# Mutating a minibinder against a cytochrome c biogenesis protein

The starting design was a 69-residue minibinder lying against a cytochrome c biogenesis protein from Pseudomonadota, possibly a single domain of it. Every structure and binding change described here came from a computational model, and none was observed in an experiment.

Target: MVLIDFWTWDCINCQHTLPHVRDWANKYQSQGLVVIGVHTPEYPWEKPLSSVKNAVNKWQLPYRVVADNNYKIWTAFGNQYWPAHYYFDAKGQLRYTAFGEGDYEKQEQVIQQLLKEARS

Starting binder: SEAVIAAVVAALLILASPGLSRREKREKLRRFRRAQRRRSRNGEDVEEADAIIDAIVEDIVFVDEEDDQ

The predicted pose of the binder on its target:
């Protein structure tokens, strides 16, 4: 199962959310959770790859992050928010979305449910 | 458009795979796109997904890939 996390490093709502996503990645990766961070910049100073790499290191994110500086992934999803979480089951179907910070207990329950379904 | 998003996610998973060469990633993508065309009932969705995947393959950089340069 996959979590797609749209974020940008200088966004306060994203910064509040990153520790939760990091904790989920650390807790559930061995069970089949794949997290992909999609860094889509809000401001020009968020675009340099060195700045994104520094943020990945600062927050100690244990998952792959892609730089979406041309908004191609953002536009393909029709995304409108930072942060935004898209939850896909093992069959590749979108099962849940969370926009903005908060709602972390529900999102963890979704992860647990989709991992359980993948083991069936 | 859920089908387009699902195709983009599958492409991202392949491209994010550690330990695969660029050639191996391109081969897996080609197999995925071929399978999607066989299952799809909407040719516009397949064409849109293919165009987005092509753009992603051309322009997308994973942050940690620069460490190998």
């Amino acid at each position: 199962m996959v979590l797609i996390d749209f974020w940008t490093w200088d966004c306060i709502n994203c910064q509040h959310t990153l520790p939760h996503v990091r904790d989920w990645a650390n807790k559930y990766q061995s069970q089949g959770l794949v997290v992909i961070g999609v860094h889509t910049p809000e401001y020009p100073w968020e675009k340099p790859l060195s700045s994104v790499k520094n943020a990945v290191n600062k927050w100690q994110l244990p998952y792959r992050v892609v730089a979406d500086n041309n908004y191609k992934i953002w536009t393909a999803f029709g995304n409108q928010y930072w942060p935004a979480h898209y939850y896909f089951d093992a069959k590749g179907q979108l099962r849940y979305t969370a926009f903005g910070e908060g709602d972390y207990e529900k999102q963890e329950q979704v992860i647990q449910q989709l991992l359980k379904e993948a083991r069936s | 458009s859920e089908a387009v998003i699902a195709a983009v996610v599958a492409a991202l998973l392949i491209l994010a795979s550690p330990g695969l060469s660029r050639r191996e990633k391109r081969e897996k993508l080609r197999r995925f796109r071929r399978a999607q065309r066989r299952r799809s009932r909407n040719g516009e969705d397949v064409e849109e997904a293919d165009a987005i995947i092509d753009a992603i393959v051309e322009d997308i950089v994973f942050v940690d890939e620069e460490d190998d340069q």

The binder held on with three segments. Its first helix laid Ile5, Val8, Val9, Leu12 and Leu13 across a hydrophobic target surface that included Val2, Ile4, Ile73, Phe77 and Phe88, while its Ala16 made a backbone hydrogen bond to target Arg64. Its third helix rested against target Lys72, Ile73 and Ala76. Its tail ran alongside a target strand, with binder Val61 and Val63 hydrogen-bonded, backbone to backbone, to target Ala67 and Val65.

Each candidate carried one or two binder mutations and was compared with the parent sequence, the best design up to that point.

1. Ile5Lys/Val9Met was predicted to improve binding and became the parent sequence. Binder position 5 kept target Phe77 and exchanged Phe88 for Tyr86; lysine's long hydrocarbon stem can lie against aromatic rings. Binder Met9 retained target Val2, Ile4 and Phe88, left Phe77 and reached Gly92. Longer, flexible side chains may suit this patch, though neither mutation could be credited alone.

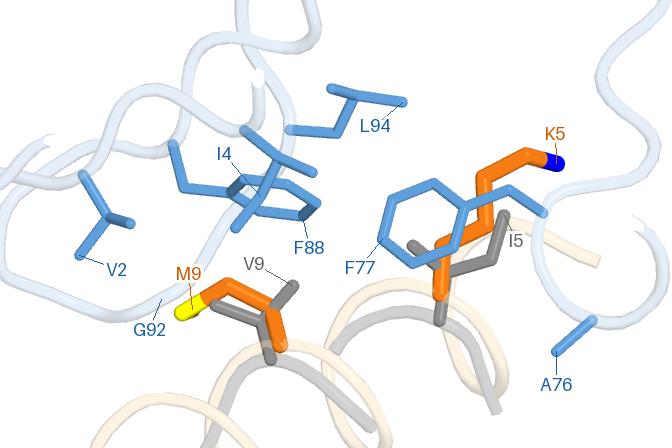
Ile5Lys and Val9Met near target Val2, Ile4, Phe77 and Phe88, with old side chains gray, new ones orange and target residues blue. The close-ups each come from a single predicted structure, whose polar contacts are dashed; the discussion ignores those that don't recur across predictions.

2. Ile52Val/Val61Gln left the score essentially level, so the parent sequence stayed. The binder's smaller Val52 still met target Ala76. Its Gln61 lost side-chain contact with target Leu49 but kept the backbone bond to Ala67, which may have mattered more.

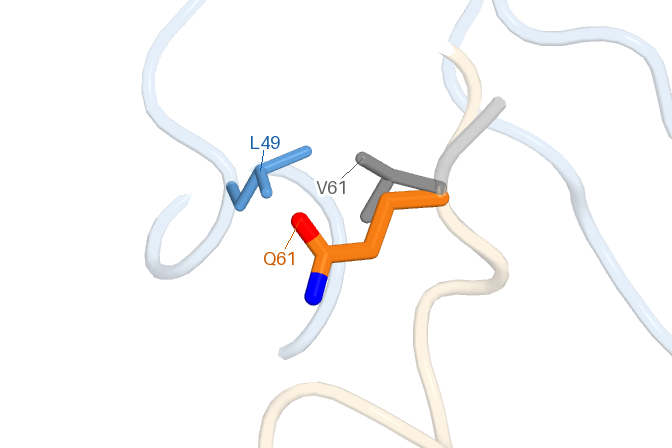
Val61Gln beside target Leu49.

3. Ala16Tyr/Phe62Gln was inferior by the score and was dropped. Binder Tyr16 lay against target Arg64 and Val66 but lost alanine's backbone hydrogen bond to Arg64. Binder Gln62 gave up the phenyl ring's contacts with target Arg64, Val65 and Val66. Either loss could have been responsible.

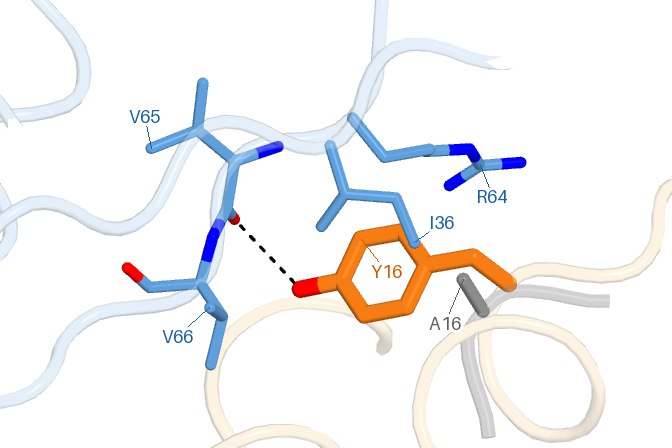
Ala16Tyr with target Ile36, Arg64, Val65 and Val66.

4. Glu2Asn/Pro18Glu proved superior by the score, and both mutations were carried forward. Binder position 2 eased away from target Leu94, while Glu18 brushed target Arg64, where proline had made no lasting contact. Binder Ala16 also picked up target Ile36. An acid near the arginine could have been favorable, but no salt bridge appeared.

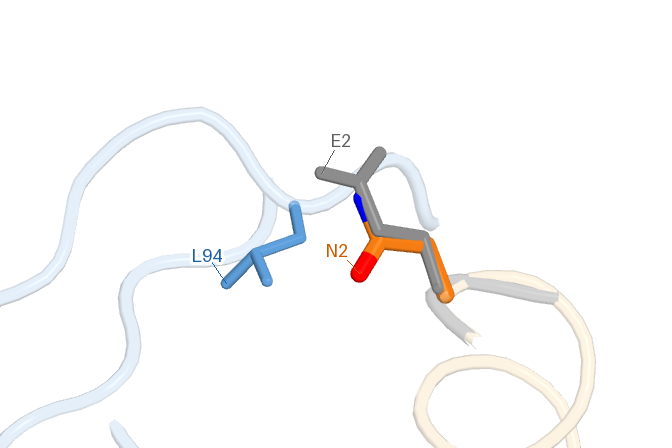
Glu2Asn next to target Leu94.

5. Ala16Val/Val61Lys was predicted to impair binding and was set aside. Binder Val16 kept target Ile36 and Arg64, Lys61 kept target Leu49, and both backbone interactions survived. The contacts did not explain the decline.

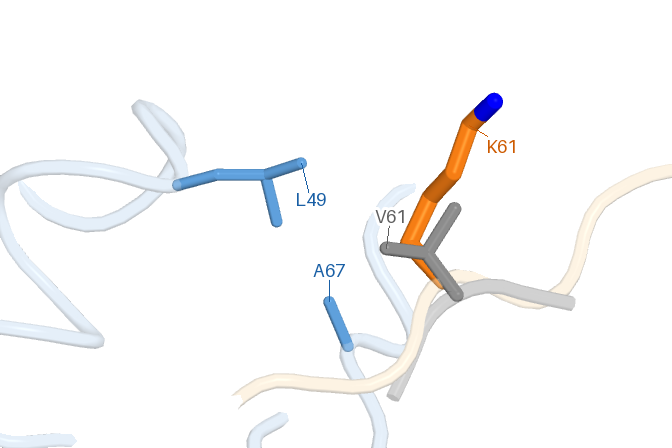
Val61Lys with target Leu49 and Ala67.

6. Ile60Leu/Val63Phe was far inferior by the score and went no further. Binder Leu60 met target Val66 just as isoleucine had. Binder Phe63 kept its backbone bond and its contact with target Lys53, but traded packing against Val52 and Val65 for Val56. The ring may have been too large for valine's niche between the target's helix and strand.

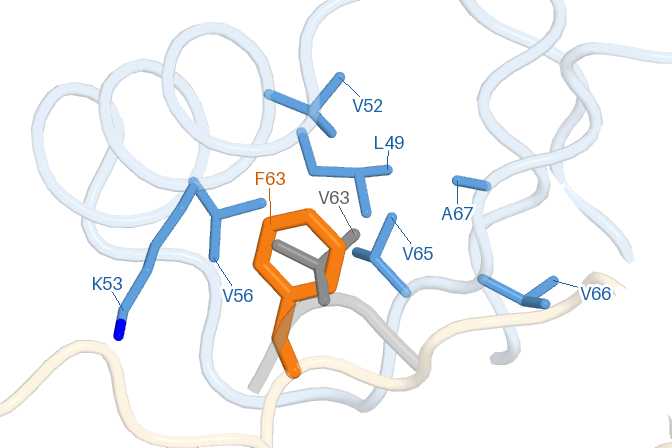
Val63Phe among target Leu49, Val52, Lys53, Val56 and Val65.

7. Ile52Ala was predicted to improve binding and gave the next parent sequence. The binder's alanine only grazed target Ala76, which isoleucine had pressed against. Meanwhile binder Val8 gained contact with that same Ala76, and binder Ile56 with target Lys72. Removing bulk probably let the neighboring residues settle closer, and with only one mutation the gain belonged to this position.

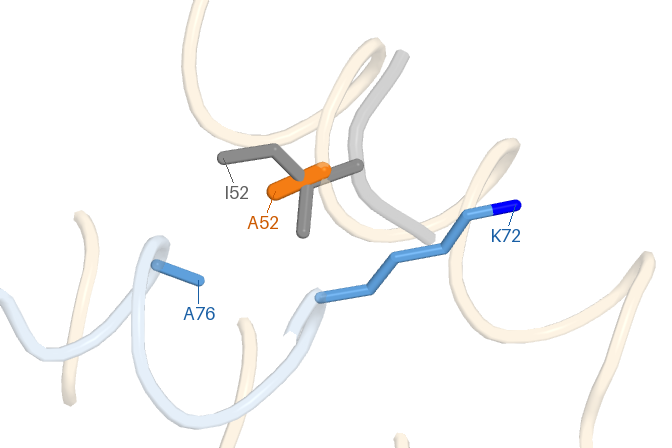
Ile52Ala facing target Lys72 and Ala76.

8. Lys5Met/Glu18Tyr sharply impaired predicted binding and was rejected. Binder Met5 lost target Phe77 and Tyr86, and Tyr18 lost the contact glutamate had by then made with target Arg64. The binder shifted position, its Val8 leaving target Ala76 and Phe77 and its Met9 moving from target Val2 toward Ile73 and Ala76. A more hydrophobic pair thus gave no better fit.

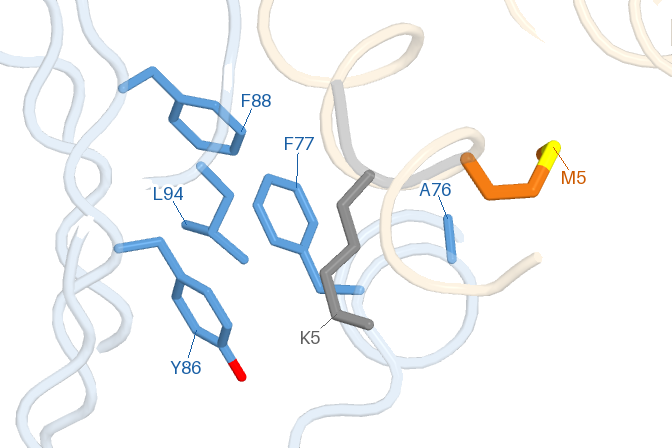
Lys5Met with target Ala76, Phe77, Tyr86 and Phe88.

9. Asn2Ile/Phe62Gln came out much inferior by the score, leaving the parent sequence in place. Binder position 2 remained at the fringe of target Leu94. Binder Gln62 merely skimmed target Arg64 and Val66, which phenylalanine had covered. Both candidates containing this glutamine had now declined, suggesting that the ring was a useful cover for the valine and the arginine's stem.

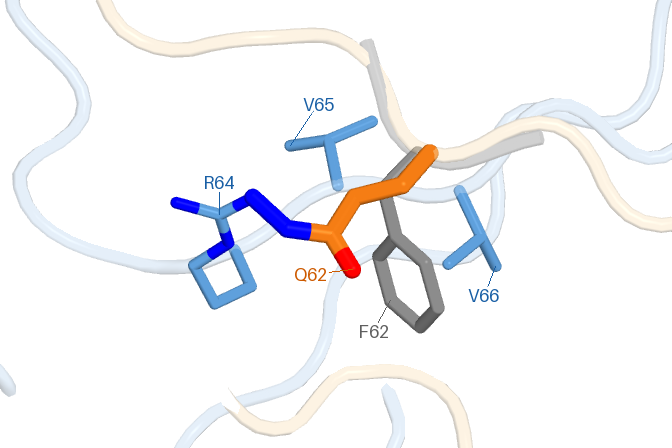
Phe62Gln over target Arg64, Val65 and Val66.

10. With Asn2Glu/Met9Ala, predicted binding weakened, and neither mutation was kept. Binder Glu2 regained target Leu94, but Ala9 held only Phe88 and lost Val2, Ile4 and Gly92. A methyl group probably left this hydrophobic patch underfilled, although the candidate also undid half of an earlier favorable pair.

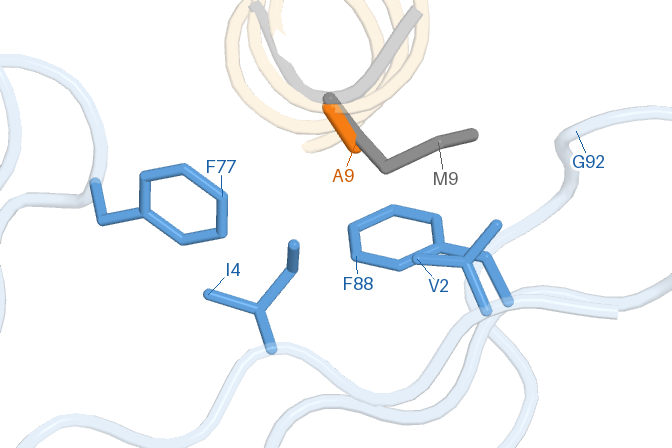
Met9Ala with target Val2, Ile4, Phe88 and Gly92.

11. Val61Thr made no real difference to the score and was not adopted. The binder's threonine, shaped much like valine, preserved both the contact with target Leu49 and the backbone bond to Ala67. This position could evidently accept a hydroxyl group.

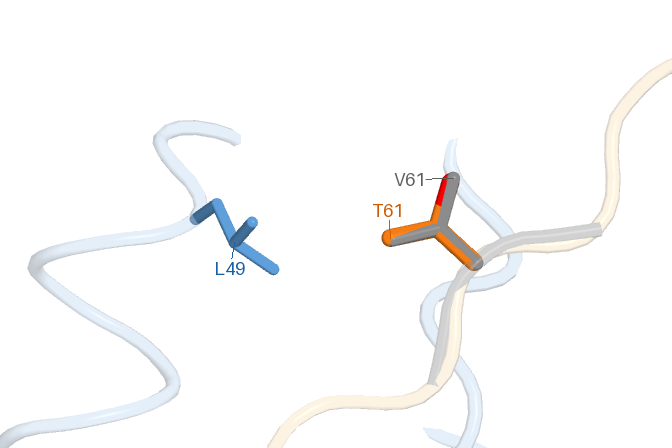
Val61Thr alongside target Leu49.

12. Ala6Thr/Ala16Asn was inferior by the score and was discarded. Binder Thr6 added a hydrogen bond to the backbone of target Gly92, and Asn16 kept alanine's interactions while resting more fully on target Arg64. Binder Val8, however, lost target Ala76. The larger side chains may have nudged the first helix, though the new contacts gave no clear reason for the decline.

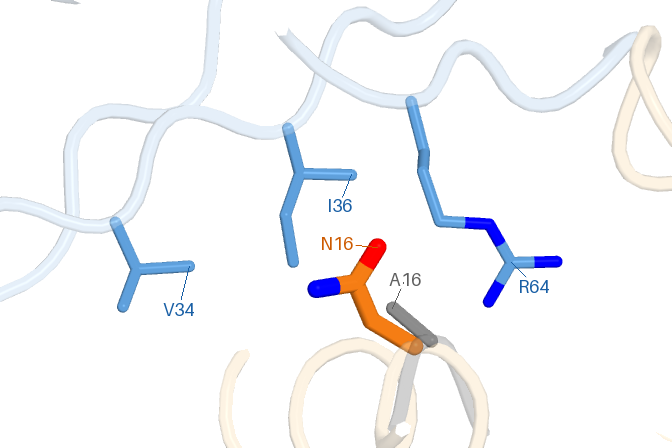
Ala16Asn near target Val34, Ile36 and Arg64.

13. Ala6Ile/Ala52Gly was expected to impair binding, so the parent sequence stood. Binder Ile6 reached target Gln93, while Gly52 lost its hold on the target altogether. Binder Val8, Ala16 and Ala55 lost packing against target Ala76, Ile36 and Lys72, respectively. Glycine may have loosened the third helix, or isoleucine may have displaced the first.

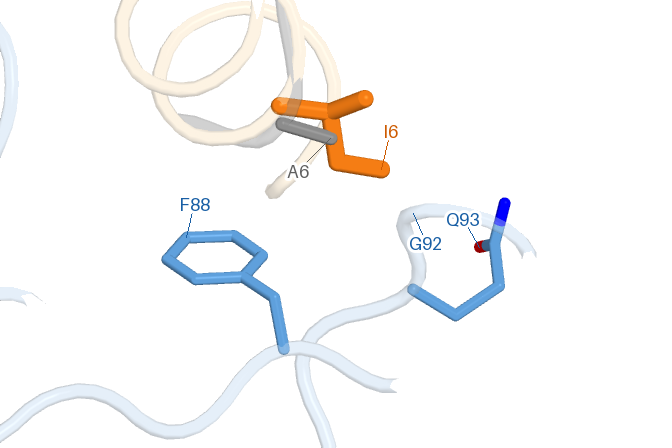
Ala6Ile with target Phe88, Gly92 and Gln93.

14. Glu58Lys/Glu65Ala was about even with the parent sequence by the score and did not replace it. The binder's two glutamates had only brushed target Lys72 and Arg64. Lys58 made no persistent contact and Ala65 grazed target Lys53, so these peripheral charges seemed to contribute little.

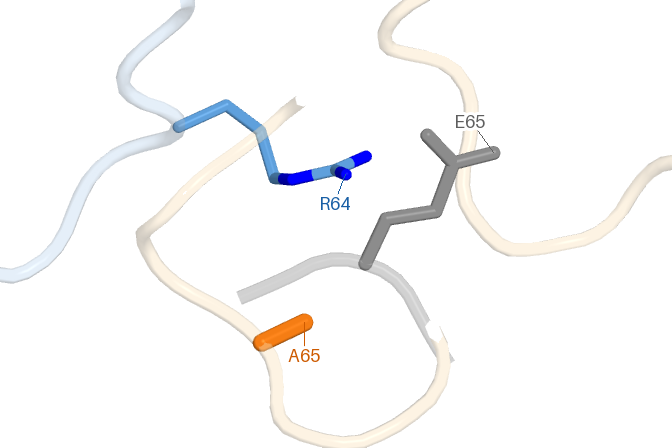
Glu65Ala beside target Arg64.

15. For Val8Ile/Leu12Thr the prediction was impaired binding, and the pair was left behind. Binder Ile8 kept valine's contacts with target Ala76 and Phe77. Binder Thr12 scarcely reached target Ile73, on which leucine had rested, making the shorter, more polar side chain the likelier cause.

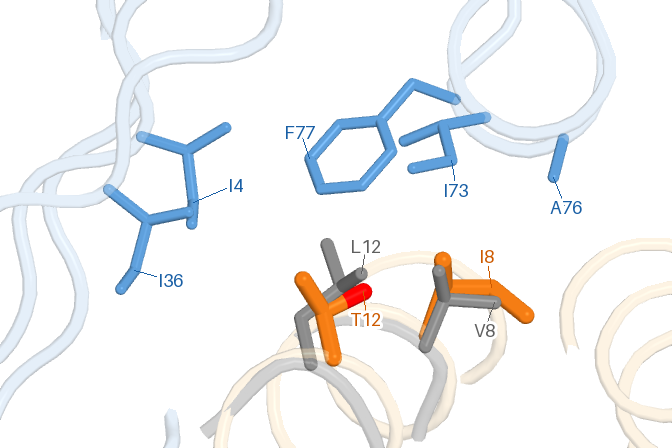
Val8Ile and Leu12Thr with target Ile36, Ile73, Ala76 and Phe77.

16. Ile56Tyr/Val63Asp was predicted to impair binding severely and was rejected. Binder Tyr56 kept target Ile73 but lost Lys72. Binder Asp63 lost its packing against target Val52 and Val65, and both of the tail's backbone links, to target Val65 and Ala67, disappeared. A charge in this hydrophobic niche plausibly peeled the tail off the strand.

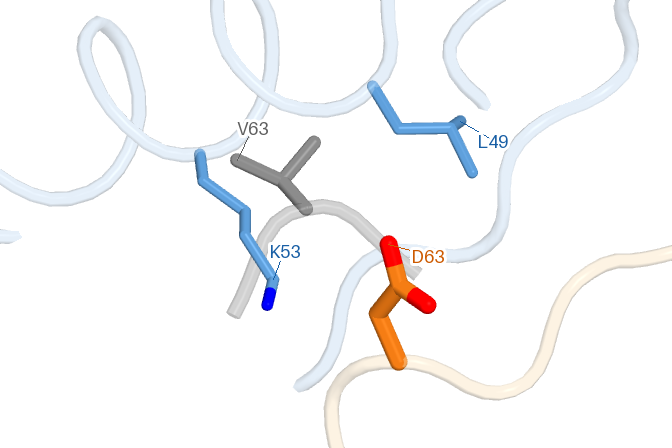
Val63Asp near target Leu49 and Lys53, with the old binder laid onto the new pose.

17. Val4Trp/Leu12Ala fell far below the parent sequence by the score and was dropped. Binder Trp4 gained target Ala76 and Phe77, but Ala12 no longer reached Ile73. Binder Lys5 also lost target Phe77 and Tyr86, and binder Val8 lost Ala76. The indole may have crowded out its neighbors while alanine left a gap.

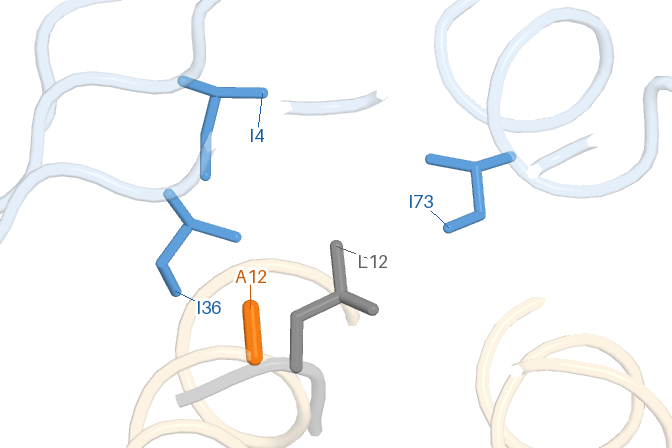
Leu12Ala with target Ile4, Ile36 and Ile73.

18. Ala6Gly/Leu12Met left predicted binding about unchanged, and the parent sequence was retained. Binder Gly6 stayed at the edge of target Phe88 and Gly92. Binder Met12 kept target Ile73 and added Ile36, which binder Ala16 gave up. Set beside threonine and alanine, this suggested that position 12 needed a long hydrophobic side chain.

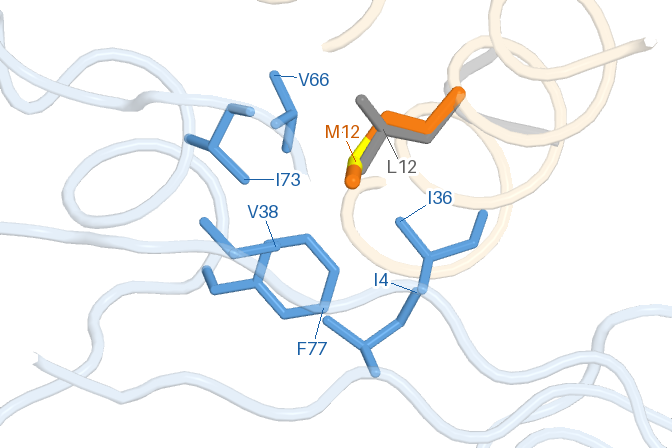
Leu12Met among target Ile4, Ile36, Ile73 and Phe77.

19. Asn2Thr/Met9Trp was greatly inferior by the score and was not kept. Binder Thr2 made no stable contact. Binder Trp9 retained target Val2, Phe88 and Gly92 but exchanged Ile4 for Lys91, and binder Lys5 and Val8 lost target Tyr86 and Ala76. The rigid ring was probably too bulky to sit where methionine had.

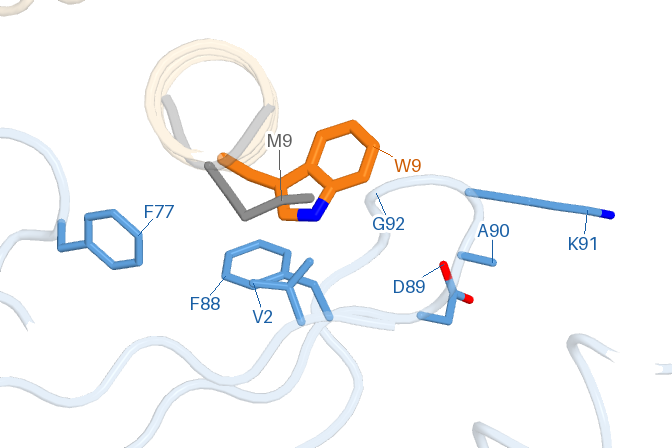
Met9Trp with target Val2, Phe88, Lys91 and Gly92.

The best design overall was candidate 7, carrying Glu2Asn/Ile5Lys/Val9Met/Pro18Glu/Ile52Ala. It was far superior to the starting design by the score, and its interface was predicted with confidence.

Final binder: SNAVKAAVMAALLILASEGLSRREKREKLRRFRRAQRRRSRNGEDVEEADAAIDAIVEDIVFVDEEDDQ

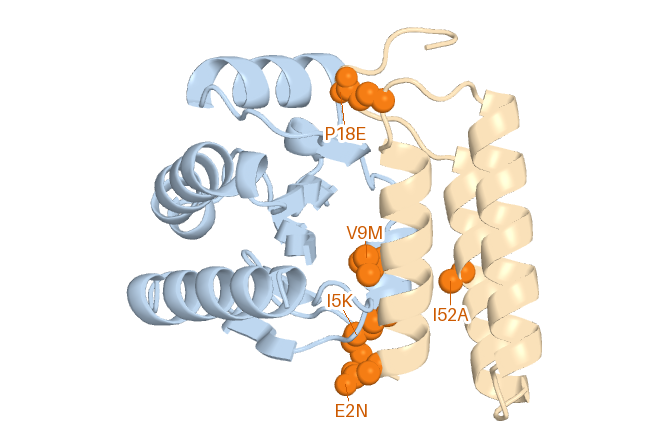
The final complex, with the target pale blue, the binder pale orange and side chains that differ from the start as orange spheres.

## What the predictions favored

On the binder's first helix, the predictions favored closely matched side chains, though most of the evidence came from paired mutations. Lys5 lay against target Phe77 and Tyr86, Val8 against Ala76 and Phe77, and a flexible Met9 against Val2, Ile4 and Phe88. Leucine or methionine at binder position 12 covered target Ile73. Alanine suited position 16, beside target Ile36 and Arg64, as every candidate with something larger there declined.

On the third helix, the predictions preferred alanine to isoleucine at binder position 52, opposite target Ala76. Binder Ile56 covered target Lys72 and Ile73, and Asp59 formed a salt bridge with that lysine. In the tail, they favored intact backbone pairing with target Val65 and Ala67, a phenyl ring at binder position 62 and a compact hydrophobic valine at 63. Binder positions 58, 61 and 65 appeared more forgiving.

The changes to avoid, by these predictions, were alanine or tryptophan at binder position 9, a short side chain at 12, glutamine at 62, and a ring or an acid at 63.